Engineer: How does a small helical binder cover a surface where oily side chains lie among charged and polar groups, which are costly to strip of water? The target is prefoldin subunit alpha from Methanomassiliicoccales.

Target sequence: MNEQEIRQAMSTLEVFRAQLESITQNQQLVQMSLEELGRAKETLTQYQKAAEGDELLVPIGGNSFVFAKVASTDKAIVGVGTGISVERSMDDAIKTMDDRAAELIDSMKKLTDRRMMIEEQASTLSQVVERELQALQQYRG

Starting 63-residue minibinder: SAQKRLLLQIVLDWAIDQDPEQVASVFRLVMERWGISDEELLEAVRKHGMTEGMRRALRILFS

Analyst: The structures and effects discussed here come from a structural model, so they are plausible predictions that no measurement has verified.

Engineer: In binder helix 1, L6 rests against target Q46 and Y47. Is weaker binding predicted with L to M at position 6?

Analyst: Yes, weaker binding is predicted, and no reliable bound arrangement emerges. Branched leucine may fit here better than flexible methionine, so L6 stays.

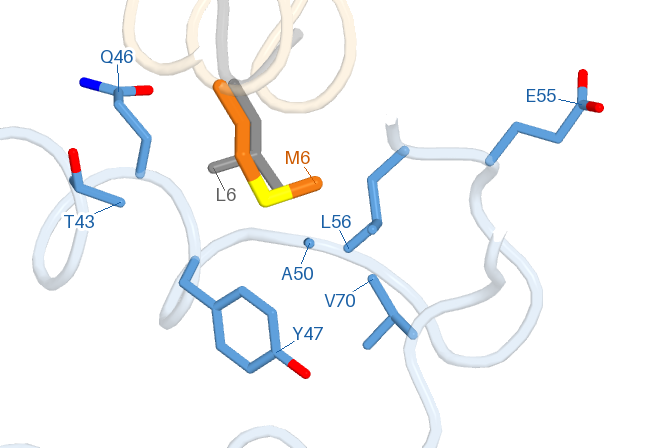
L to M at position 6, with the old side chain gray, the new one orange, and target residues, including Q46, Y47 and L56, blue. The close-ups each come from a single predicted structure, whose polar contacts are dashed; the description keeps to bonds found in a majority of the models.

Engineer: Binder L7 touches L56 on a target strand. Is the binder improved by L to N at position 7?

Analyst: It appears so in the predictions. N7 keeps that contact and hydrogen-bonds to the backbone of target E55 and L57. Its amide probably satisfies an exposed strand edge, which leucine cannot do. This becomes the best design so far.

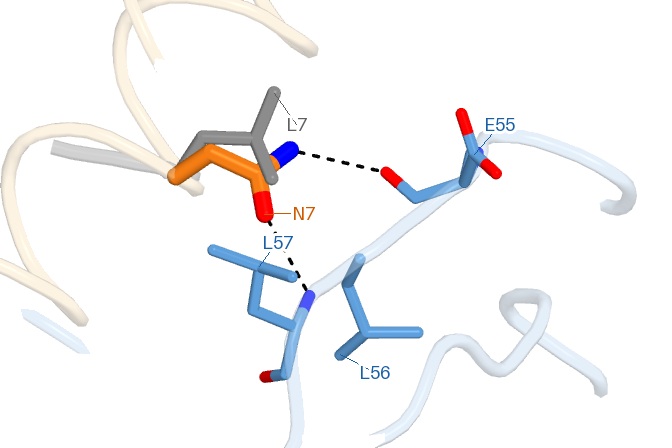
L to N at position 7, beside target E55, L56 and L57.

Engineer: Binder Q3 contacts target D54 and E55, hydrogen-bonding to the latter's backbone, while V11 grazes target L57. Would a variant with Q to K at position 3 and V to N at position 11 be preferred?

Analyst: No, the best design so far is predicted to bind far better. The variant has no dependable placement, and this pair alone cannot show which substitution is responsible.

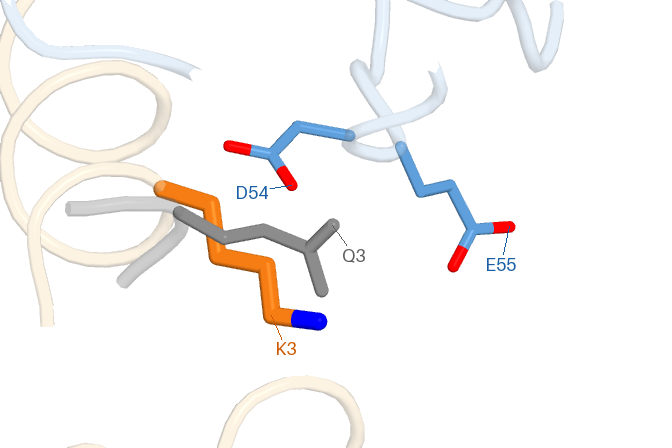
Q to K at position 3, beside target D54 and E55.

Engineer: Binder D13 touches target R39 and hydrogen-bonds to T43, while W14 meets target N63 and F65. Is weaker binding expected with D to N at position 13 and W to E at position 14?

Analyst: No, comparable binding is expected. N13 keeps the aspartate's contacts, and E14 lies against target P59 and F65, suggesting that the large ring is dispensable here. Neither substitution is kept.

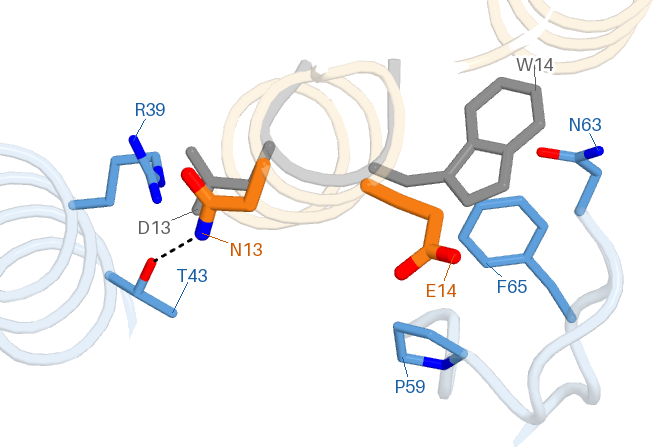
D to N at position 13 and W to E at position 14, with target R39, T43, P59, N63 and F65.

Engineer: Does Q to R at position 3, replacing the glutamine against target D54 and E55, improve the binder?

Analyst: Apparently not; predicted binding hardly changes. R3 only brushes those acidic residues, while binder K47 gains a salt bridge to target E42 elsewhere. Q3 stays.

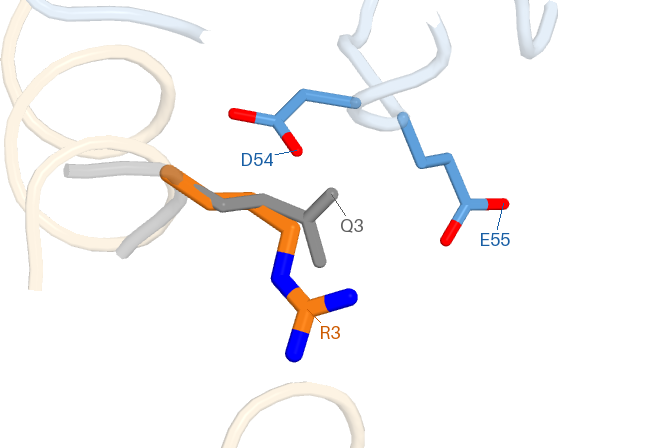
Q to R at position 3, beside target D54 and E55.

Engineer: Would Q to N at position 3 be preferred, shortening the side chain that reaches the target's E55 backbone?

Analyst: No, neither is predicted to bind better, so Q3 remains. N3 touches only target D54, which suggests the lost hydrogen bond contributes little.

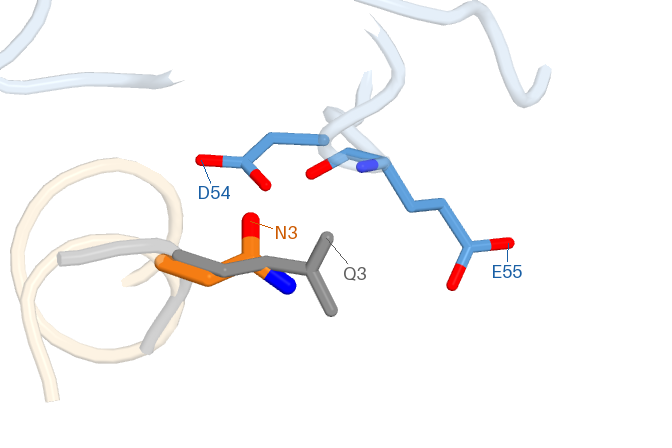
Q to N at position 3, beside target D54 and E55.

Engineer: Is weaker binding predicted for Q to K at position 3 alone, beside the same acidic pair?

Analyst: No, similar binding is predicted, and Q3 is retained. K3 still touches target D54. The earlier double variant's loss therefore probably involves asparagine at position 11, alone or together with the lysine.

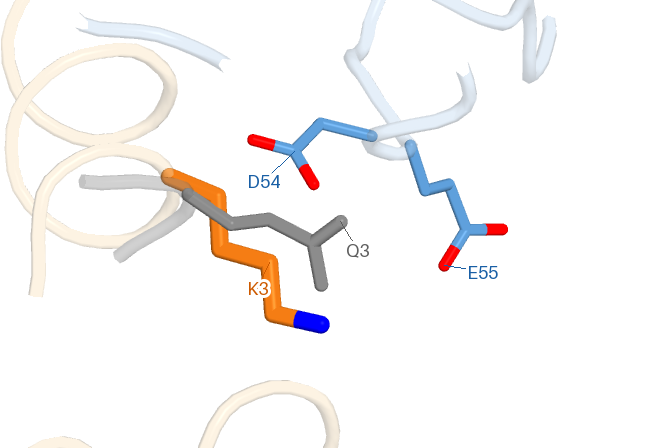
Q to K at position 3, beside target D54 and E55.

Engineer: Binder V11 scarcely reaches target L57. Does V to I at position 11 help?

Analyst: It appears not; modelled binding is about the same. I11 also only skims L57, so the extra carbon seems to add nothing useful. V11 stays.

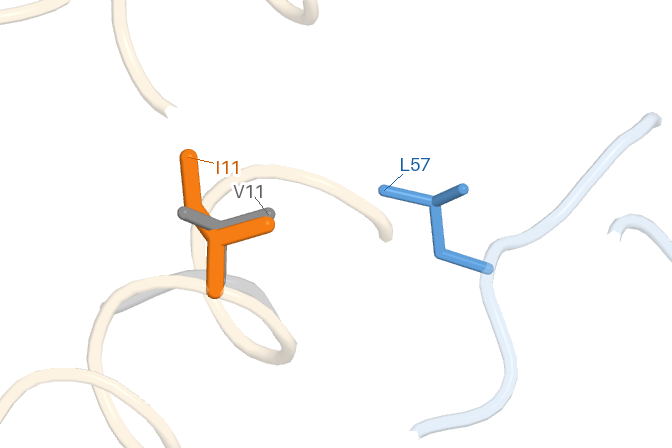
V to I at position 11, beside target L57.

Engineer: Binder N7 bonds to the backbone of target E55 and L57. Would N to W at position 7 be preferred?

Analyst: No, the best design so far is expected to bind far better. The variant cannot be placed with confidence. The bulky ring probably crowds the strand and cannot reproduce the amide's paired bonds.

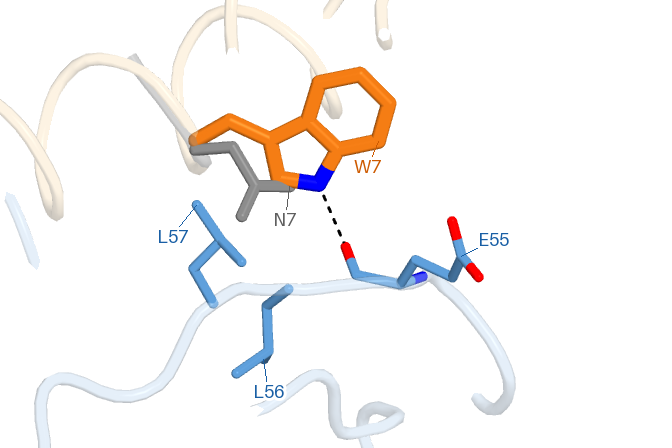
N to W at position 7, beside target E55, L56 and L57.

Engineer: Binder L6 now nestles against target Q46, Y47 and L56. Is L to A at position 6 expected to weaken binding?

Analyst: Yes, much weaker binding is predicted, with no convincing complex. Alanine presumably leaves empty the space that leucine fills between the target's helix and strand.

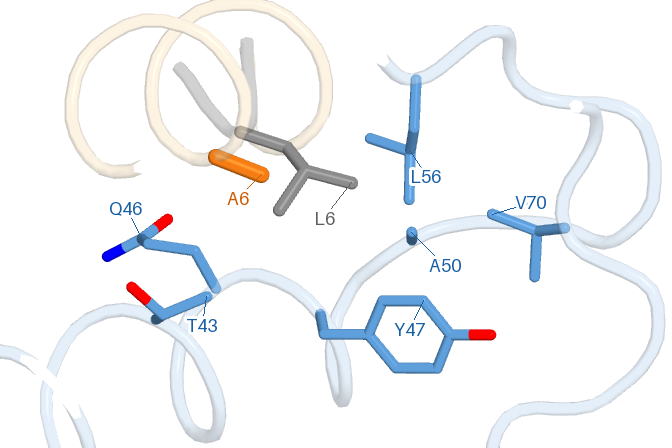
L to A at position 6, with target residues including Q46, Y47 and L56.

Engineer: Is the binder improved by L to F at position 6, offering those same three residues a larger side chain?

Analyst: It appears not; predicted binding worsens greatly, and the bound arrangement is uncertain. Since methionine and alanine also lose, leucine's shape seems to matter beyond hydrophobicity.

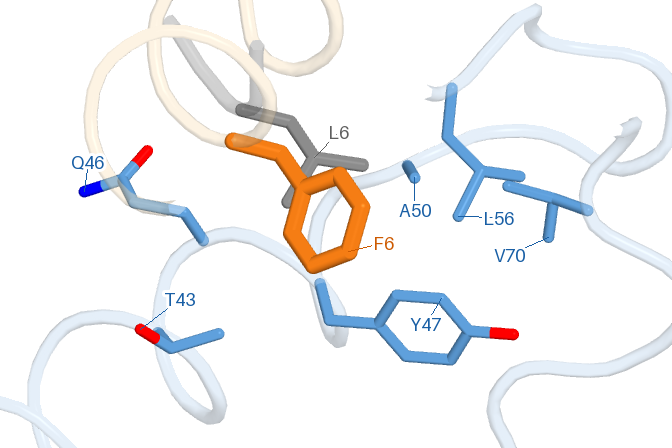
L to F at position 6, with target residues including Q46, Y47 and L56.

Engineer: Would N to V at position 7 be preferred over the asparagine bonded to the target strand?

Analyst: No, asparagine is predicted to bind better. V7 makes only glancing contact with target E55 and L56, and binder L6 and I10 each lose a strand contact. The backbone bonds may help seat the neighbouring residues.

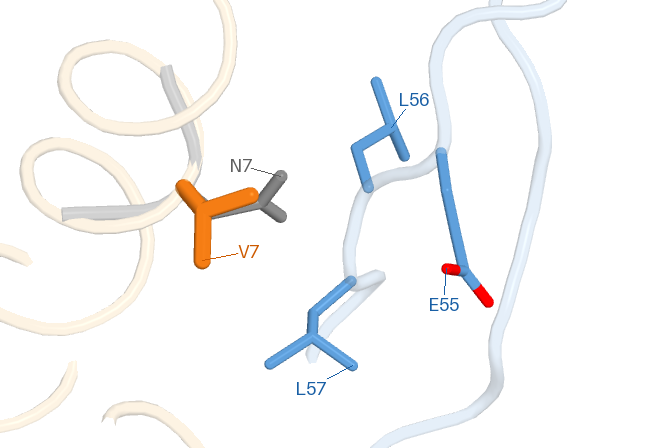
N to V at position 7, beside target E55, L56 and L57.

Engineer: Binder I10 sits against target L56, L57 and P59. Is weaker binding expected with I to Y at position 10?

Analyst: Yes, far weaker binding is predicted, without a trustworthy placement. Tyrosine is probably too long for this nonpolar patch, or buries its hydroxyl without a partner.

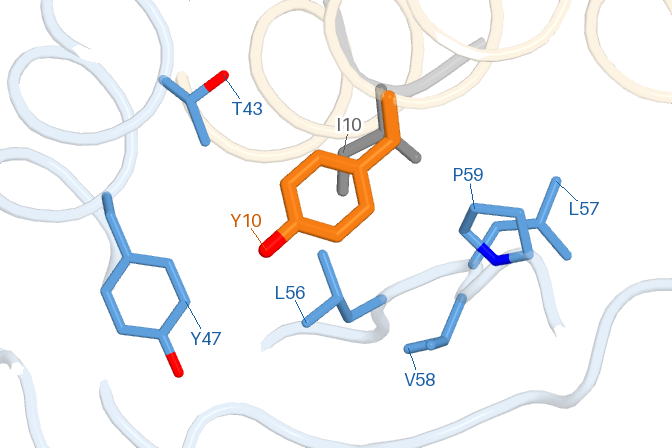
I to Y at position 10, with target residues including L56, L57 and P59.

Engineer: Binder D13 contacts target R39 and T43, while H48, in binder helix 3, just brushes R39. Do D to F at position 13 and H to F at position 48 improve the binder?

Analyst: It appears so; predicted binding improves, and both are carried forward. Both rings lie against R39, and the F48 backbone hydrogen-bonds to it. Position 13 loses its bond to T43, while binder Q9 gains one. Aromatic faces can suit arginine's flat, charged end, but neither substitution can be credited separately.

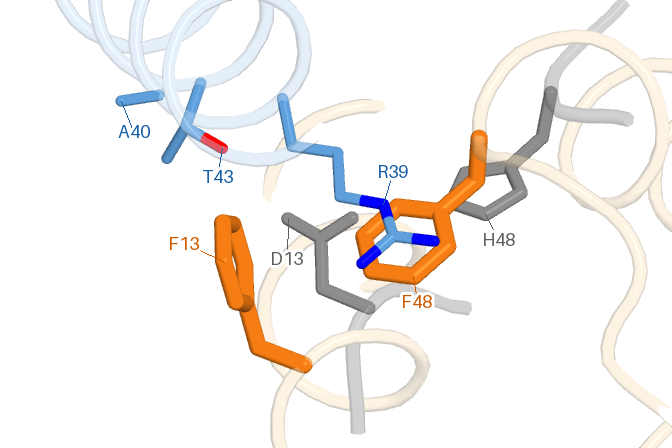
D to F at position 13 and H to F at position 48, with target R39, A40 and T43.

Engineer: In binder helix 2, W34 leans on target E55 and L57. Would W to Y at position 34 be preferred?

Analyst: Yes, it is predicted to bind better and is kept. Y34 preserves both contacts and adds a hydrogen bond to E55, probably because its hydroxyl is well placed to reach the acid.

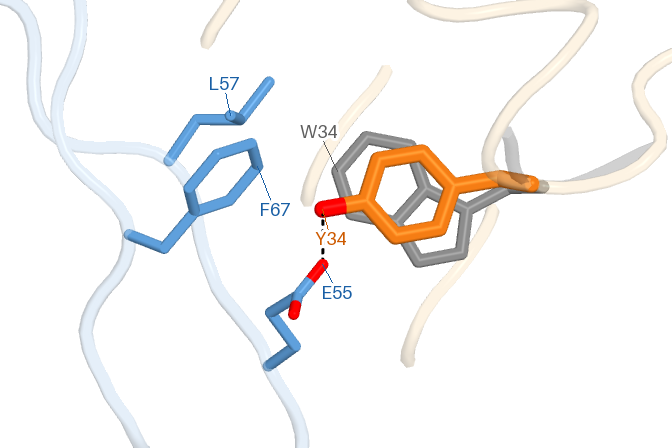
W to Y at position 34, with target E55, L57 and F67.

Engineer: Binder F13 now touches target R39 and A40. Is weaker binding predicted with F to N at position 13?

Analyst: No, better binding is expected, making this the best design so far. N13 hydrogen-bonds to target T43, and binder I16 regains contact with R39, although binder Q9, F48 and G49 lose hydrogen bonds. A small neutral amide may suit the threonine better than a ring does.

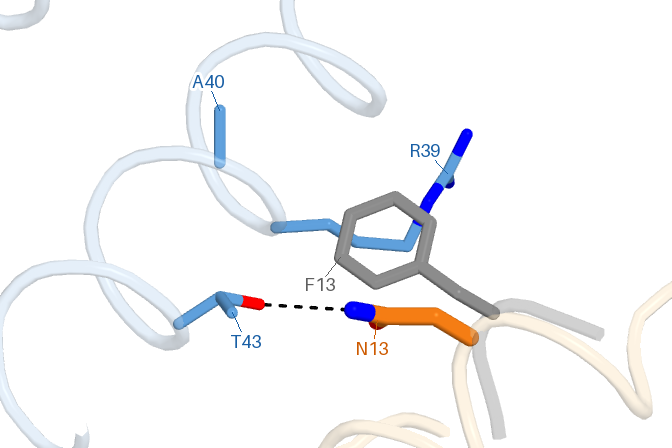
F to N at position 13, with target R39, A40 and T43.

Engineer: Binder N7 bonds to the target strand, and W14 touches target N63 and F65. Is the binder improved by N to M at position 7 with W to L at position 14?

Analyst: It appears not; computed binding worsens sharply, leaving no reliable complex. Losing the amide is a plausible cause, given the other position 7 variants, but the two effects are not separated.

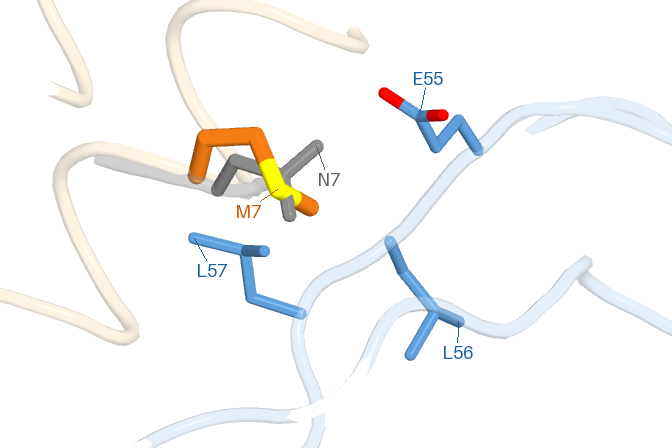
N to M at position 7, beside target E55, L56 and L57.

Engineer: Would N to L at position 7 be preferred, restoring the starting residue where asparagine bonds to target E55 and L57?

Analyst: No, the best design so far is predicted to bind far better. L7 touches target L56 and L57, but the backbone bonds vanish and binder I10 loses contact with both leucines. Nonpolar contact apparently cannot replace those bonds.

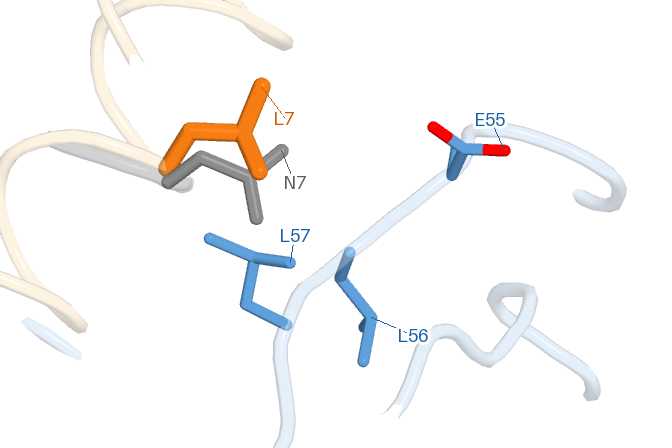
N to L at position 7, beside target E55, L56 and L57.

Engineer: Which design comes out best overall?

Analyst: The one carrying L to N at position 7, D to N at position 13, W to Y at position 34 and H to F at position 48. It is predicted to bind far better than the start, with a confidently modelled interface.

Final sequence: SAQKRLNLQIVLNWAIDQDPEQVASVFRLVMERYGISDEELLEAVRKFGMTEGMRRALRILFS

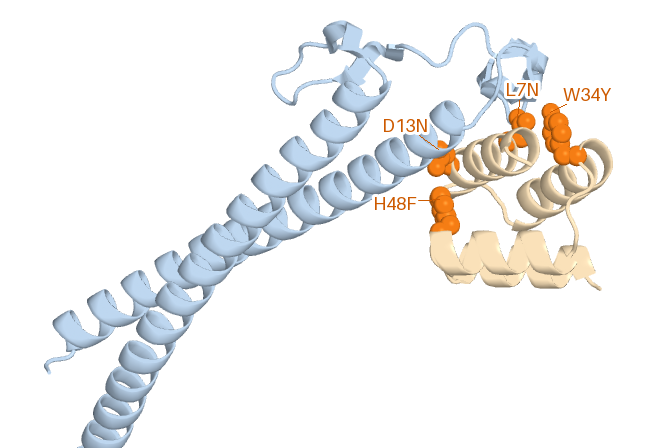
The whole final complex, with the target pale blue, the binder pale orange, and side chains that differ from the start as orange spheres.

Engineer: What does this target want from a binder?

Analyst: The predictions favor asparagine at binder position 7, bonding to the backbone of target E55 and L57, flanked by leucine at 6 and isoleucine at 10 for a close nonpolar fit. They also favor tyrosine at 34 for target E55 and a small amide at 13 for target T43. Phenylalanine at 48 lies against target R39, though its own contribution is unresolved.

Position 3 tolerates several polar residues, with no predicted gain from positive charge, and position 11 seems safest as valine or isoleucine. The predictions argue against swapping leucine 6 for a smaller, more flexible or aromatic side chain, putting tyrosine at 10, or trading the amide at 7 for a hydrophobic group.